How does an antibody hold on to a helix whose small nonpolar patch is hemmed in by charges? It has to cover the patch while leaving the nearby carboxylates and arginines either a partner or access to water. That was the problem posed by a carrier domain-containing protein from Pseudonocardiaceae, and we will follow it through a ranked series of antibody Fv variants. All the structures and binding effects described here were predicted by computation, and none was measured.

The target sequence was: MTTRPGTRDEVFAEISTMLLRVLDQYGLEDVEITADTTFHEDLGLESIDLVTVGSMLTERYGHTVNLAAFLADLDLDEIIGLRVSLLVDFVLSQLSSTVTAER

The starting Fv was: VH: QVQLVQSGAEVKKPGASVKVSCKASGYTSDFDFIHWVRQAPGQGLEWMGWILVISGPTNYAQKVQGRVTMTADTSTSTAYMDLRSLRSDDTAVYYCARADDDTGGLVWGQGTTVTVSS VL: DIVMTQTPLSLSVTPGQPASISCKSSQSVVYGDSETYLYWYLQKPGQPPQLLIYEASNRASGVPDRFSGSGSGTDFTLKISRVEAEDVGIYYCMQSLETPGTFGQGTKVEIK

This is the structural model for those sequences.
Amino acid sequence: MTTRPGTRDEVFAEISTMLLRVLDQYGLEDVEITADTTFHEDLGLESIDLVTVGSMLTERYGHTVNLAAFLADLDLDEIIGLRVSLLVDFVLSQLSSTVTAER
Amino acid sequence: QVQLVQSGAEVKKPGASVKVSCKASGYTSDFDFIHWVRQAPGQGLEWMGWILVISGPTNYAQKVQGRVTMTADTSTSTAYMDLRSLRSDDTAVYYCARADDDTGGLVWGQGTTVTVSS
Amino acid sequence: DIVMTQTPLSLSVTPGQPASISCKSSQSVVYGDSETYLYWYLQKPGQPPQLLIYEASNRASGVPDRFSGSGSGTDFTLKISRVEAEDVGIYYCMQSLETPGTFGQGTKVEIK
């Protein structure tokens, strides 16, 4: 199955949906997610939840989107401070087959 | 092949609201966006917004922000576009559309004519 | 918003002759190395638009090979090698790189 990448806003909507599915597993409802929302501080999610999100990303966008490999280059403070916008930018960078500077 | 079937034509007075439905038939993915595009008589195509059907996020064109609500009912595979506070310049054919998984190009519904007149 | 500009806005063609439509975008609609978010649609009289060309140069299923698309960056062309009566309608280019997706003004193609 070939899946064409969407716009930045479409990727954000899809990632937000994945995060809401994870939060629903914890019984959390009516959570608002923005680009500035942090994974740990704002959503209360832990590193195991990033594994779950990584699986969802690979299932949706294919094996070129490997969150675990991306996170391996981050130190702990960067992972704790992870924002939704960084996930969006990561996905977009992997689908373009070139690293696109955020400008 | 996915087909989009829209509700029938509407005649409305200024100040009223209209709700157009768009039923998808055939295969759809979990991350299916439904776009709404309108075309005033003799004019070009104008994008109005989209909804991600499974979870409900929307993105609206600035010209209709505040007057439009897009919703979806996954149990019936139906998306809705509700346009409020109608004006005569809202007279148009309203299309729903979905991007094809392979090409990324839009597959369009048959259109719904909305006429707003006194 | 990315502005899409089509020329000409109207085209009257003798049957069997070629036609060419230009579409220019206010900024690049190419993402990365290869993803071109440029589409061509034909709207025949009384019908919704239908896809002709995706990603600037690929014909959609069922589209005759007399239709071809070309171009890159900001400058795109749709060509019809031999216009037939069934080709009458309004042709639109569209970009989907950025929200809002935007359309050219349309080019009406008529038979002389």
């Amino acid at each position: 199955m070939t899946t064409r990448p969407g716009t930045r806003d479409e990727v954000f909507a899809e990632i937000s949906t994945m995060l809401l599915r994870v939060l629903d597993q914890y019984g959390l409802e009516d959570v608002e997610i923005t680009a500035d929302t942090t994974f740990h501080e704002d959503l209360g999610l832990e590193s195991i939840d990033l594994v779950t999100v990584g699986s969802m990303l690979t299932e949706r966008y294919g094996h070129t989107v490997n969150l675990a490999a991306f996170l391996a280059d981050l130190d702990l403070d960067e992972i704790i401070g992870l924002r939704v916008s960084l996930l969006v930018d990561f996905v977009l960078s992997q689908l373009s087959s070139t690293v696109t500077a955020e400008r | 092949q996915v087909q989009l079937v829209q509700s029938g034509a509407e005649v409305k007075k200024p100040g009223a609201s209209v709700k157009v439905s768009c039923k998808a038939s055939g295969y759809t993915s979990d991350f299916d966006f439904i776009h709404w595009v309108r075309q005033a008589p003799g004019q070009g195509l104008e994008w109005m917004g989209w909804i991600l059907v499974i979870s409900g996020p929307t993105n609206y064109a600035q010209k209709v922000q505040g007057r439009v609500t897009m919703t979806a009912d996954t149990s019936t595979s139906t998306a809705y576009m509700d346009l409020r506070s109608l004006r005569s310049d809202d007279t148009a054919v309203y299309y729903c559309a979905r991007a094809d998984d392979d090409t990324g190009g839009l597959v369009w519904g048959q259109g719904t004519t909305v006429t707003v007149s006194s | 918003d990315i502005v899409m500009t089509q020329t000409p806005l109207s085209l009257s063609v003798t049957p069997g002759q070629p036609a060419s439509i230009s579409c220019k975008s206010s900024q690049s609609v190419v993402y990365g190395d290869s993803e071109t978010y440029l589409y061509w649609y034909l709207q025949k009289p009384g019908q919704p638009p239908q896809l002709l060309i995706y990603e600037a140069s690929n014909r959609a299923s069922g589209v005759p090979d007399r239709f071809s698309g070309s171009g890159s960056g900001t400058d795109f062309t749709l060509k019809i090698s031999r216009v037939e009566a069934e080709d009458v309608g309004i042709y639109y280019c569209m970009q989907s790189l950025e929200t809002p997706g935007t359309f050219g003004q349309g080019t009406k193609v008529e038979i002389k």

Antibody residues carry H: for the heavy chain or L: for the light chain, and target residues have no prefix. Numbering runs sequentially along each chain and follows no antibody scheme.

In the starting model, CDR-H1 and CDR-H2 lay along the target helix from Asp9 to Met18, while the light chain reached the N-terminal loop and the region around Leu92. Each step was made from, and compared with, the best design so far, which we will call the current lead.

We began with H:G104F, in CDR-H3, where the glycine only grazed Arg4. Computed binding stayed about the same, and the mutation was not kept. The phenylalanine did settle against Thr3 and Arg4, but leaning on a probably flexible terminal segment may have been worth little.

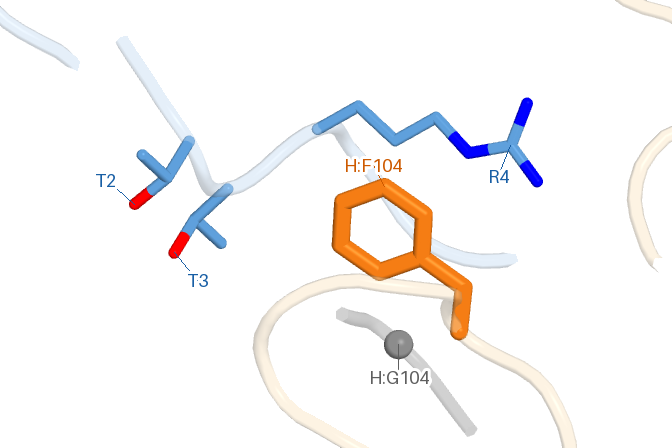
H:G104F is shown with Thr2, Thr3 and Arg4, with the old residue in gray, the new side chain in orange and the target residues in blue. These views use one predicted model apiece and draw its polar contacts as dashes; a bond that most other predictions lack is treated as absent in the text.

Over in CDR-L1, L:Y31S replaced a tyrosine that hydrogen-bonded to the backbone of Leu92 and rested on Ser96. There was no appreciable predicted gain or loss, so the current lead stood. The pose shifted, leaving the serine just brushing Leu95 and Ser96. L:Tyr37 lost its hydrogen bond to the Pro5 backbone while L:Thr99 gained packing against Thr7, so the rearrangement may have been an even trade.

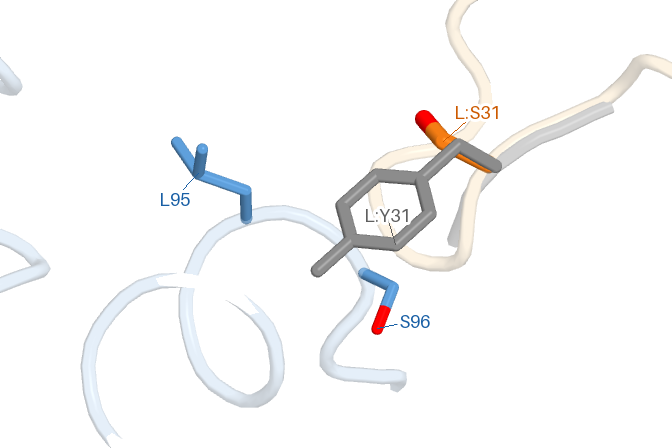
L:Y31S is shown near Leu95 and Ser96, with the old binder laid onto the new pose.

L:Y31A took the same tyrosine away from Leu92 and Ser96, this time leaving a methyl group. Predicted binding held level, and the tyrosine stayed. The alanine scarcely reached Ser96, and the bond from L:Tyr37 to Pro5 disappeared again. Together, the two variants suggested that this ring contributed little, despite its contacts.

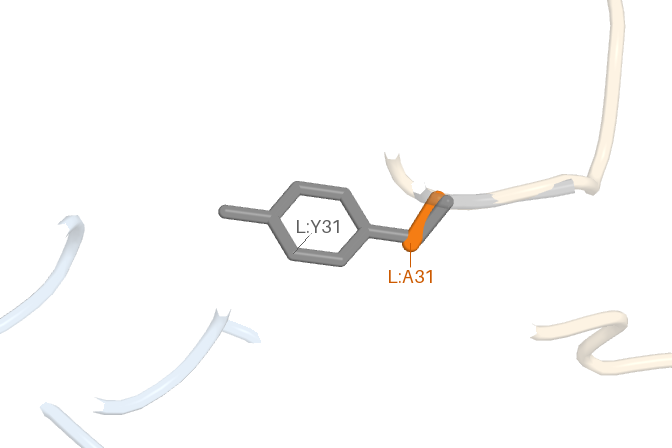
L:Y31A is shown with the old binder laid onto the new pose and no target residue near enough to draw.

The next step, H:F31Q, changed a CDR-H1 phenylalanine that lay across Glu14, Thr17, Met18 and Arg60. It was predicted to weaken binding and was set aside. The variant could not be placed reliably on the target. Most likely, a flexible polar amide was a poor substitute for a flat ring covering methionine and the carbon-rich parts of its neighbours.

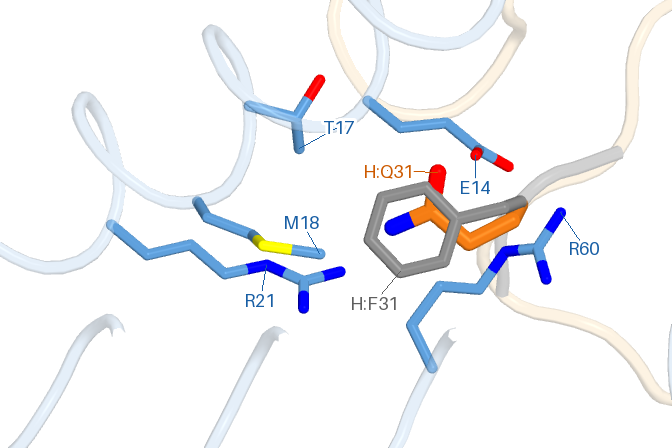
H:F31Q is shown among Glu14, Thr17, Met18, Arg21 and Arg60.

In CDR-H2, H:L52P/H:S55T altered a leucine that sat against Ala13 and Glu14, along with a serine that both touched Thr17 and hydrogen-bonded to it. Computed binding went down sharply, and neither mutation was kept. No dependable pose emerged. Proline could have removed packing and distorted the loop, or threonine's extra methyl could have crowded Thr17, but the pair did not separate these possibilities.

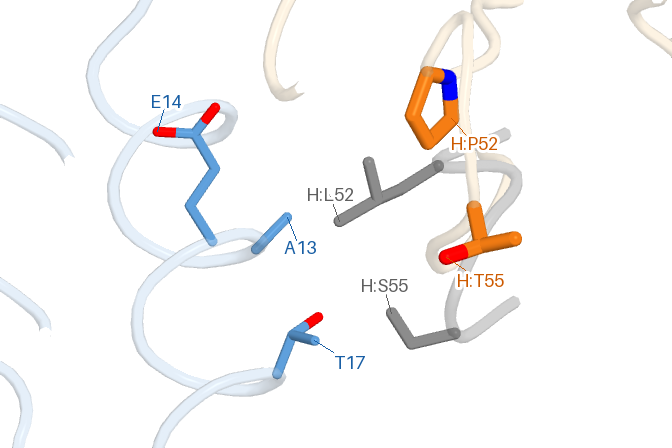
H:L52P/H:S55T is shown with Ala13, Glu14 and Thr17.

H:D30G/L:T99A involved both chains. The CDR-H1 aspartate made only glancing contact with Arg21, and the CDR-L3 threonine hydrogen-bonded to Thr7. The result was a predicted loss, which left the current lead in place. The binding geometry was uncertain, so we can only infer a cause: the missing hydroxyl, a looser loop with no negative charge near Arg21, or both.

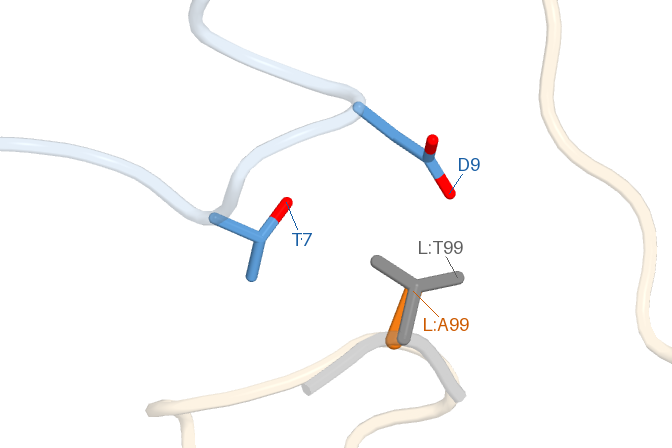
L:T99A is shown beside Thr7 and Asp9.

H:S55I returned to the serine that was bonded to Thr17, now changing it alone. This was predicted to destabilize the complex, and the serine was retained. Although the model gave no trustworthy pose, isoleucine cannot make that side-chain hydrogen bond, and its branched bulk probably fitted badly so close to the helix.

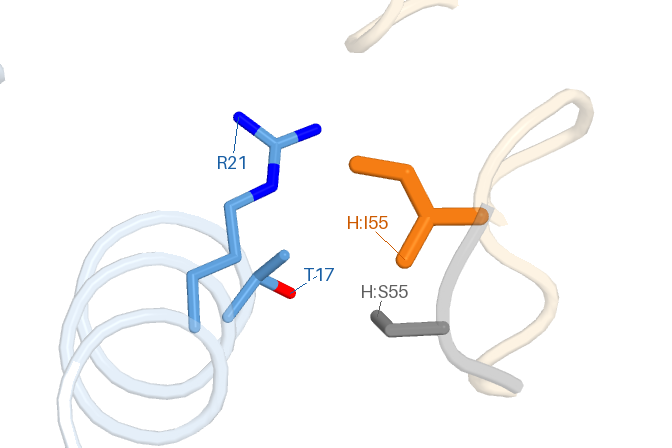
H:S55I is shown with Thr17 and Arg21.

At the base of CDR-H3, H:A99K replaced an alanine that had no consistent contact with the target. Computed binding went up, and this variant became the current lead. The lysine formed a salt bridge with Glu10. Elsewhere, H:His35 gained a hydrogen bond to Glu10, L:Thr99 gained one to Asp9, and L:Glu35 came against Ser96, while L:Tyr37 lost its bond to Pro5. Glu10 already lay against H:Phe33 and H:Trp50, so the likely benefit was a countercharge for a partly covered carboxylate.

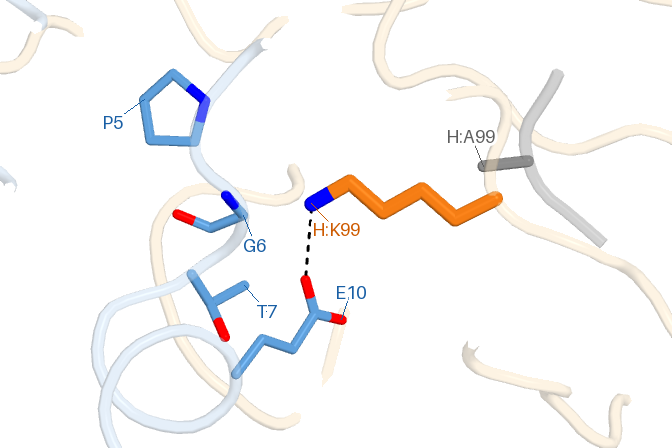
H:A99K is shown with Pro5, Gly6, Thr7 and Glu10.

With that lysine in place, L:G101Y changed a CDR-L3 glycine that made no lasting contact with the target. It was predicted to strengthen binding and was carried forward. The tyrosine leaned on Thr7 and hydrogen-bonded to Glu10. H:Trp50 also gained a bond to Glu10 as H:His35 lost its own, and L:Thr99 gave up some packing against Asp9. Plausibly, the ring filled empty space while its hydroxyl helped satisfy the same carboxylate.

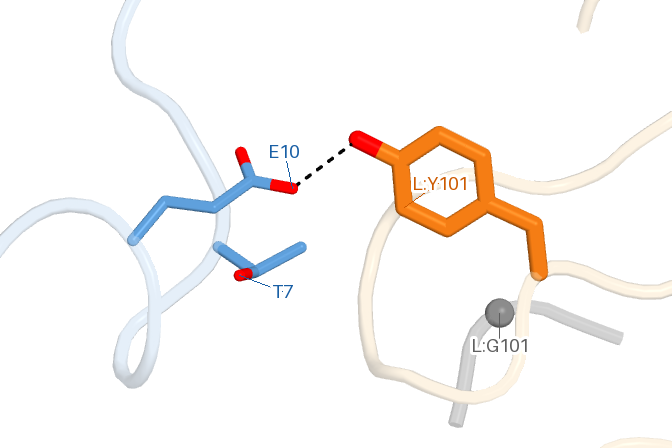
L:G101Y is shown with Thr7 and Glu10.

Nearby, L:T99Q exchanged the threonine that by now hydrogen-bonded to Asp9. Computed binding hardly moved, and the current lead remained. Glutamine preserved that bond and rested against Thr7, while L:Tyr101 lost its packing there and H:Asp101 picked up a salt bridge with Arg60. Either polar side chain seemed able to do the job.

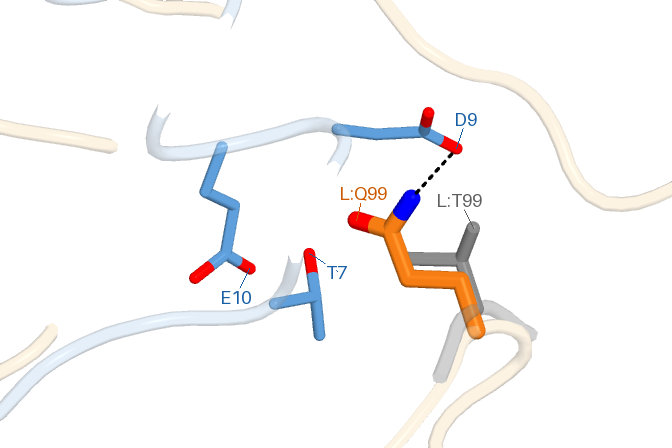
L:T99Q is shown alongside Thr7, Asp9 and Glu10.

H:D101F/L:Y54N replaced a CDR-H3 aspartate that skimmed Thr3 and Arg4, and a framework tyrosine that just reached Arg4. The pair brought a predicted loss and was dropped. The phenylalanine lay against Thr3 and Arg60, the asparagine found no stable contact, and H:Trp50 lost its hydrogen bond to Glu10. That lost bond, the removal of an acid near two arginines, or the missing tyrosine could each have mattered, so neither mutation could be singled out.

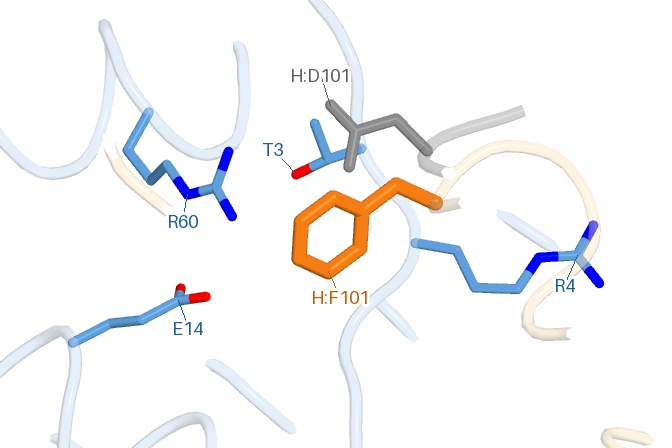
H:D101F is shown with Thr3, Arg4, Glu14 and Arg60.

H:F31Y added a hydroxyl to the ring that covered Glu14, Thr17, Met18 and Arg60. Predicted binding was essentially unchanged, so the current lead kept its phenylalanine. The tyrosine preserved all that packing and added a hydrogen bond to Arg21. An exposed bond of this kind competes with water, which may be why it earned so little.

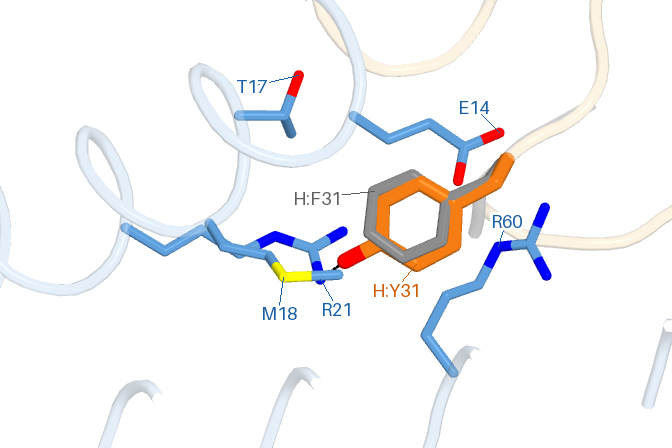
H:F31Y is shown among Glu14, Thr17, Met18, Arg21 and Arg60.

Then came H:S29T/H:L52T. The CDR-H1 serine had no persistent target contact, whereas the leucine was the one seated on Ala13 and Glu14. The predicted loss was large, and both mutations were discarded. The complex could not be modelled with confidence. Both variants that replaced H:Leu52 had now fared very badly, which pointed to its nonpolar packing as important, although it was never changed alone.

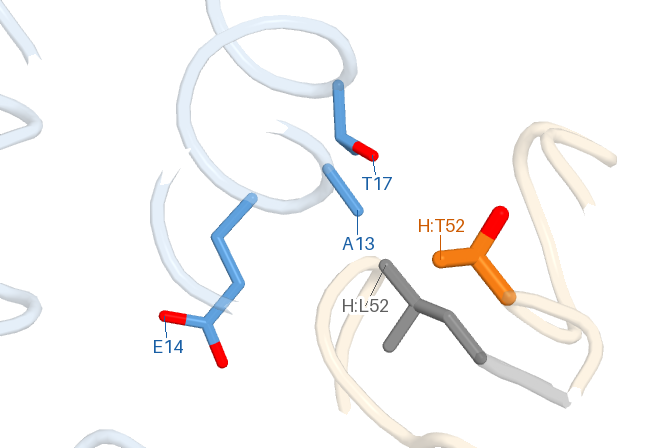
H:L52T is shown with Ala13, Glu14 and Thr17.

H:F31Y/L:L97F revisited the phenylalanine over Glu14, Thr17, Met18 and Arg60, and also changed a CDR-L3 leucine that lightly brushed Thr7. Together they were predicted to stabilize the complex, and both entered the current lead. The tyrosine kept the ring's packing, bonded to Arg21 and now reached Met1, while the new phenylalanine still only grazed Thr7. H:Asp101 also met Met1, and L:Glu35 formed a salt bridge with Arg4. In exchange, H:Asp102 lost a backbone hydrogen bond to Arg4, and L:Tyr37 lost packing against Pro5.

Because H:F31Y alone had been neutral on the same background, L:L97F appeared to make the difference, by itself or in combination. Its own contacts did not explain why, though an indirect resettling of the target's N-terminus was one possibility.

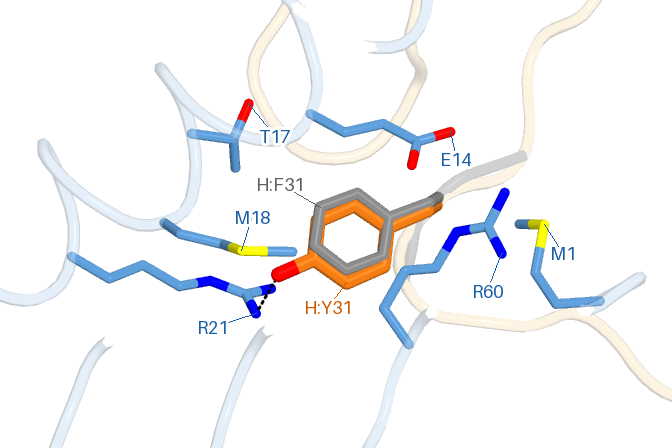
H:F31Y is shown with Met1, Glu14, Thr17, Met18, Arg21 and Arg60.

Back in CDR-H2, H:I54Y enlarged an isoleucine that was only marginally in touch with Thr17 and Arg21. Computed binding showed no clear change, and the mutation was not adopted. The tyrosine made fuller contact with both residues, but at this edge of the site the extra packing perhaps only offset the cost of immobilizing the side chains.

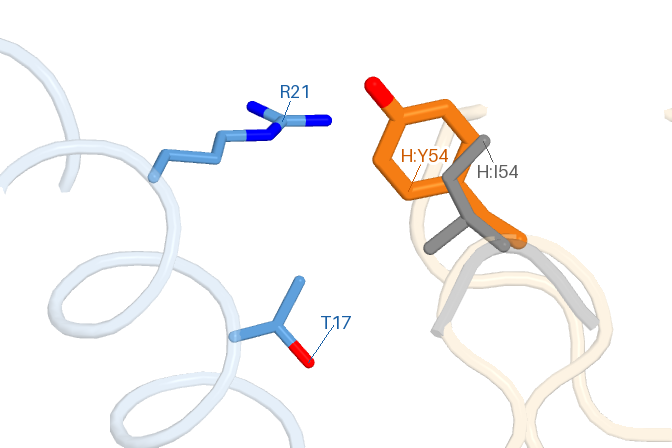
H:I54Y is shown beside Thr17 and Arg21.

L:E98D shortened a CDR-L3 glutamate that had only a faint contact with Thr7. The prediction was neutral, and the current lead stayed as it was. Aspartate touched Thr7 just as lightly, so keeping the charge at a peripheral position probably left little to change.

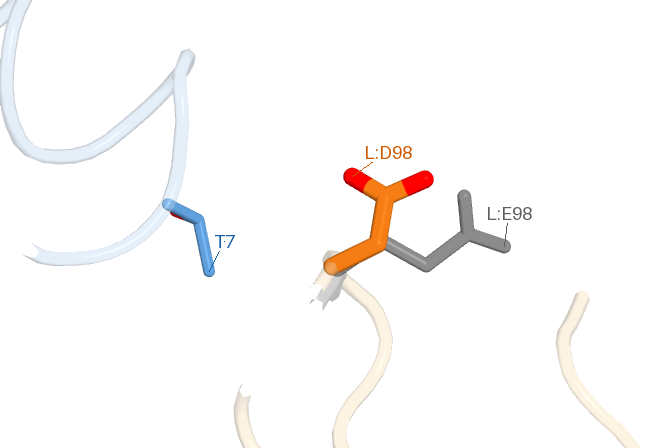
L:E98D is shown next to Thr7.

The best design of the series therefore carried H:F31Y/H:A99K/L:L97F/L:G101Y. It showed a large predicted gain over the start, and its interface was modelled with confidence.

Its sequence was: VH: QVQLVQSGAEVKKPGASVKVSCKASGYTSDYDFIHWVRQAPGQGLEWMGWILVISGPTNYAQKVQGRVTMTADTSTSTAYMDLRSLRSDDTAVYYCARKDDDTGGLVWGQGTTVTVSS VL: DIVMTQTPLSLSVTPGQPASISCKSSQSVVYGDSETYLYWYLQKPGQPPQLLIYEASNRASGVPDRFSGSGSGTDFTLKISRVEAEDVGIYYCMQSFETPYTFGQGTKVEIK

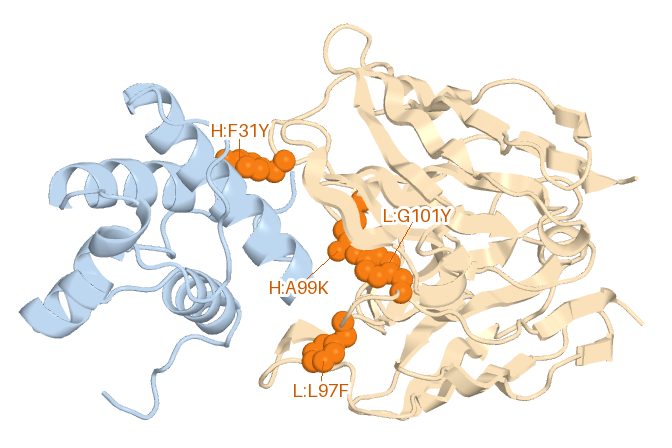
The whole final complex is shown with the target in pale blue, the binder in pale orange and the side chains that differ from the start as orange spheres.

So what did this target want from a binder? The predictions favored, first, a close nonpolar cover for the helix. That meant an aromatic ring at H:31, either phenylalanine or tyrosine, and apparently a leucine at H:52 over Ala13, with a small hydrogen-bonding serine at H:55 beside Thr17. H:Phe33, H:Trp50 and H:Pro57 completed the cover in the model, and H:Asn59 bonded to Asp9, although none of these was varied.

Second, they favored partners for Glu10: a long, positively charged side chain at H:99 and an aromatic hydrogen-bond donor at L:101. Around that centre, L:99 accepted threonine or glutamine next to Asp9, and phenylalanine at L:97 was favored alongside H:Tyr31 for reasons that remained unclear. The final model also matched arginines with acids, pairing Arg21 with H:Asp30 and Arg4 with L:Glu35 and L:Glu55.

The predictions argued against trading the H:31 ring for a flexible polar side chain, putting a bulky nonpolar residue at H:55 and, on the evidence of paired mutations, disturbing H:Leu52. The pairs that removed H:Asp30 or H:Asp101 also called for caution. Extra rings at H:54 and H:104 added contacts without improving computed binding, whereas side chains that met the chemical needs of Glu10 did improve it.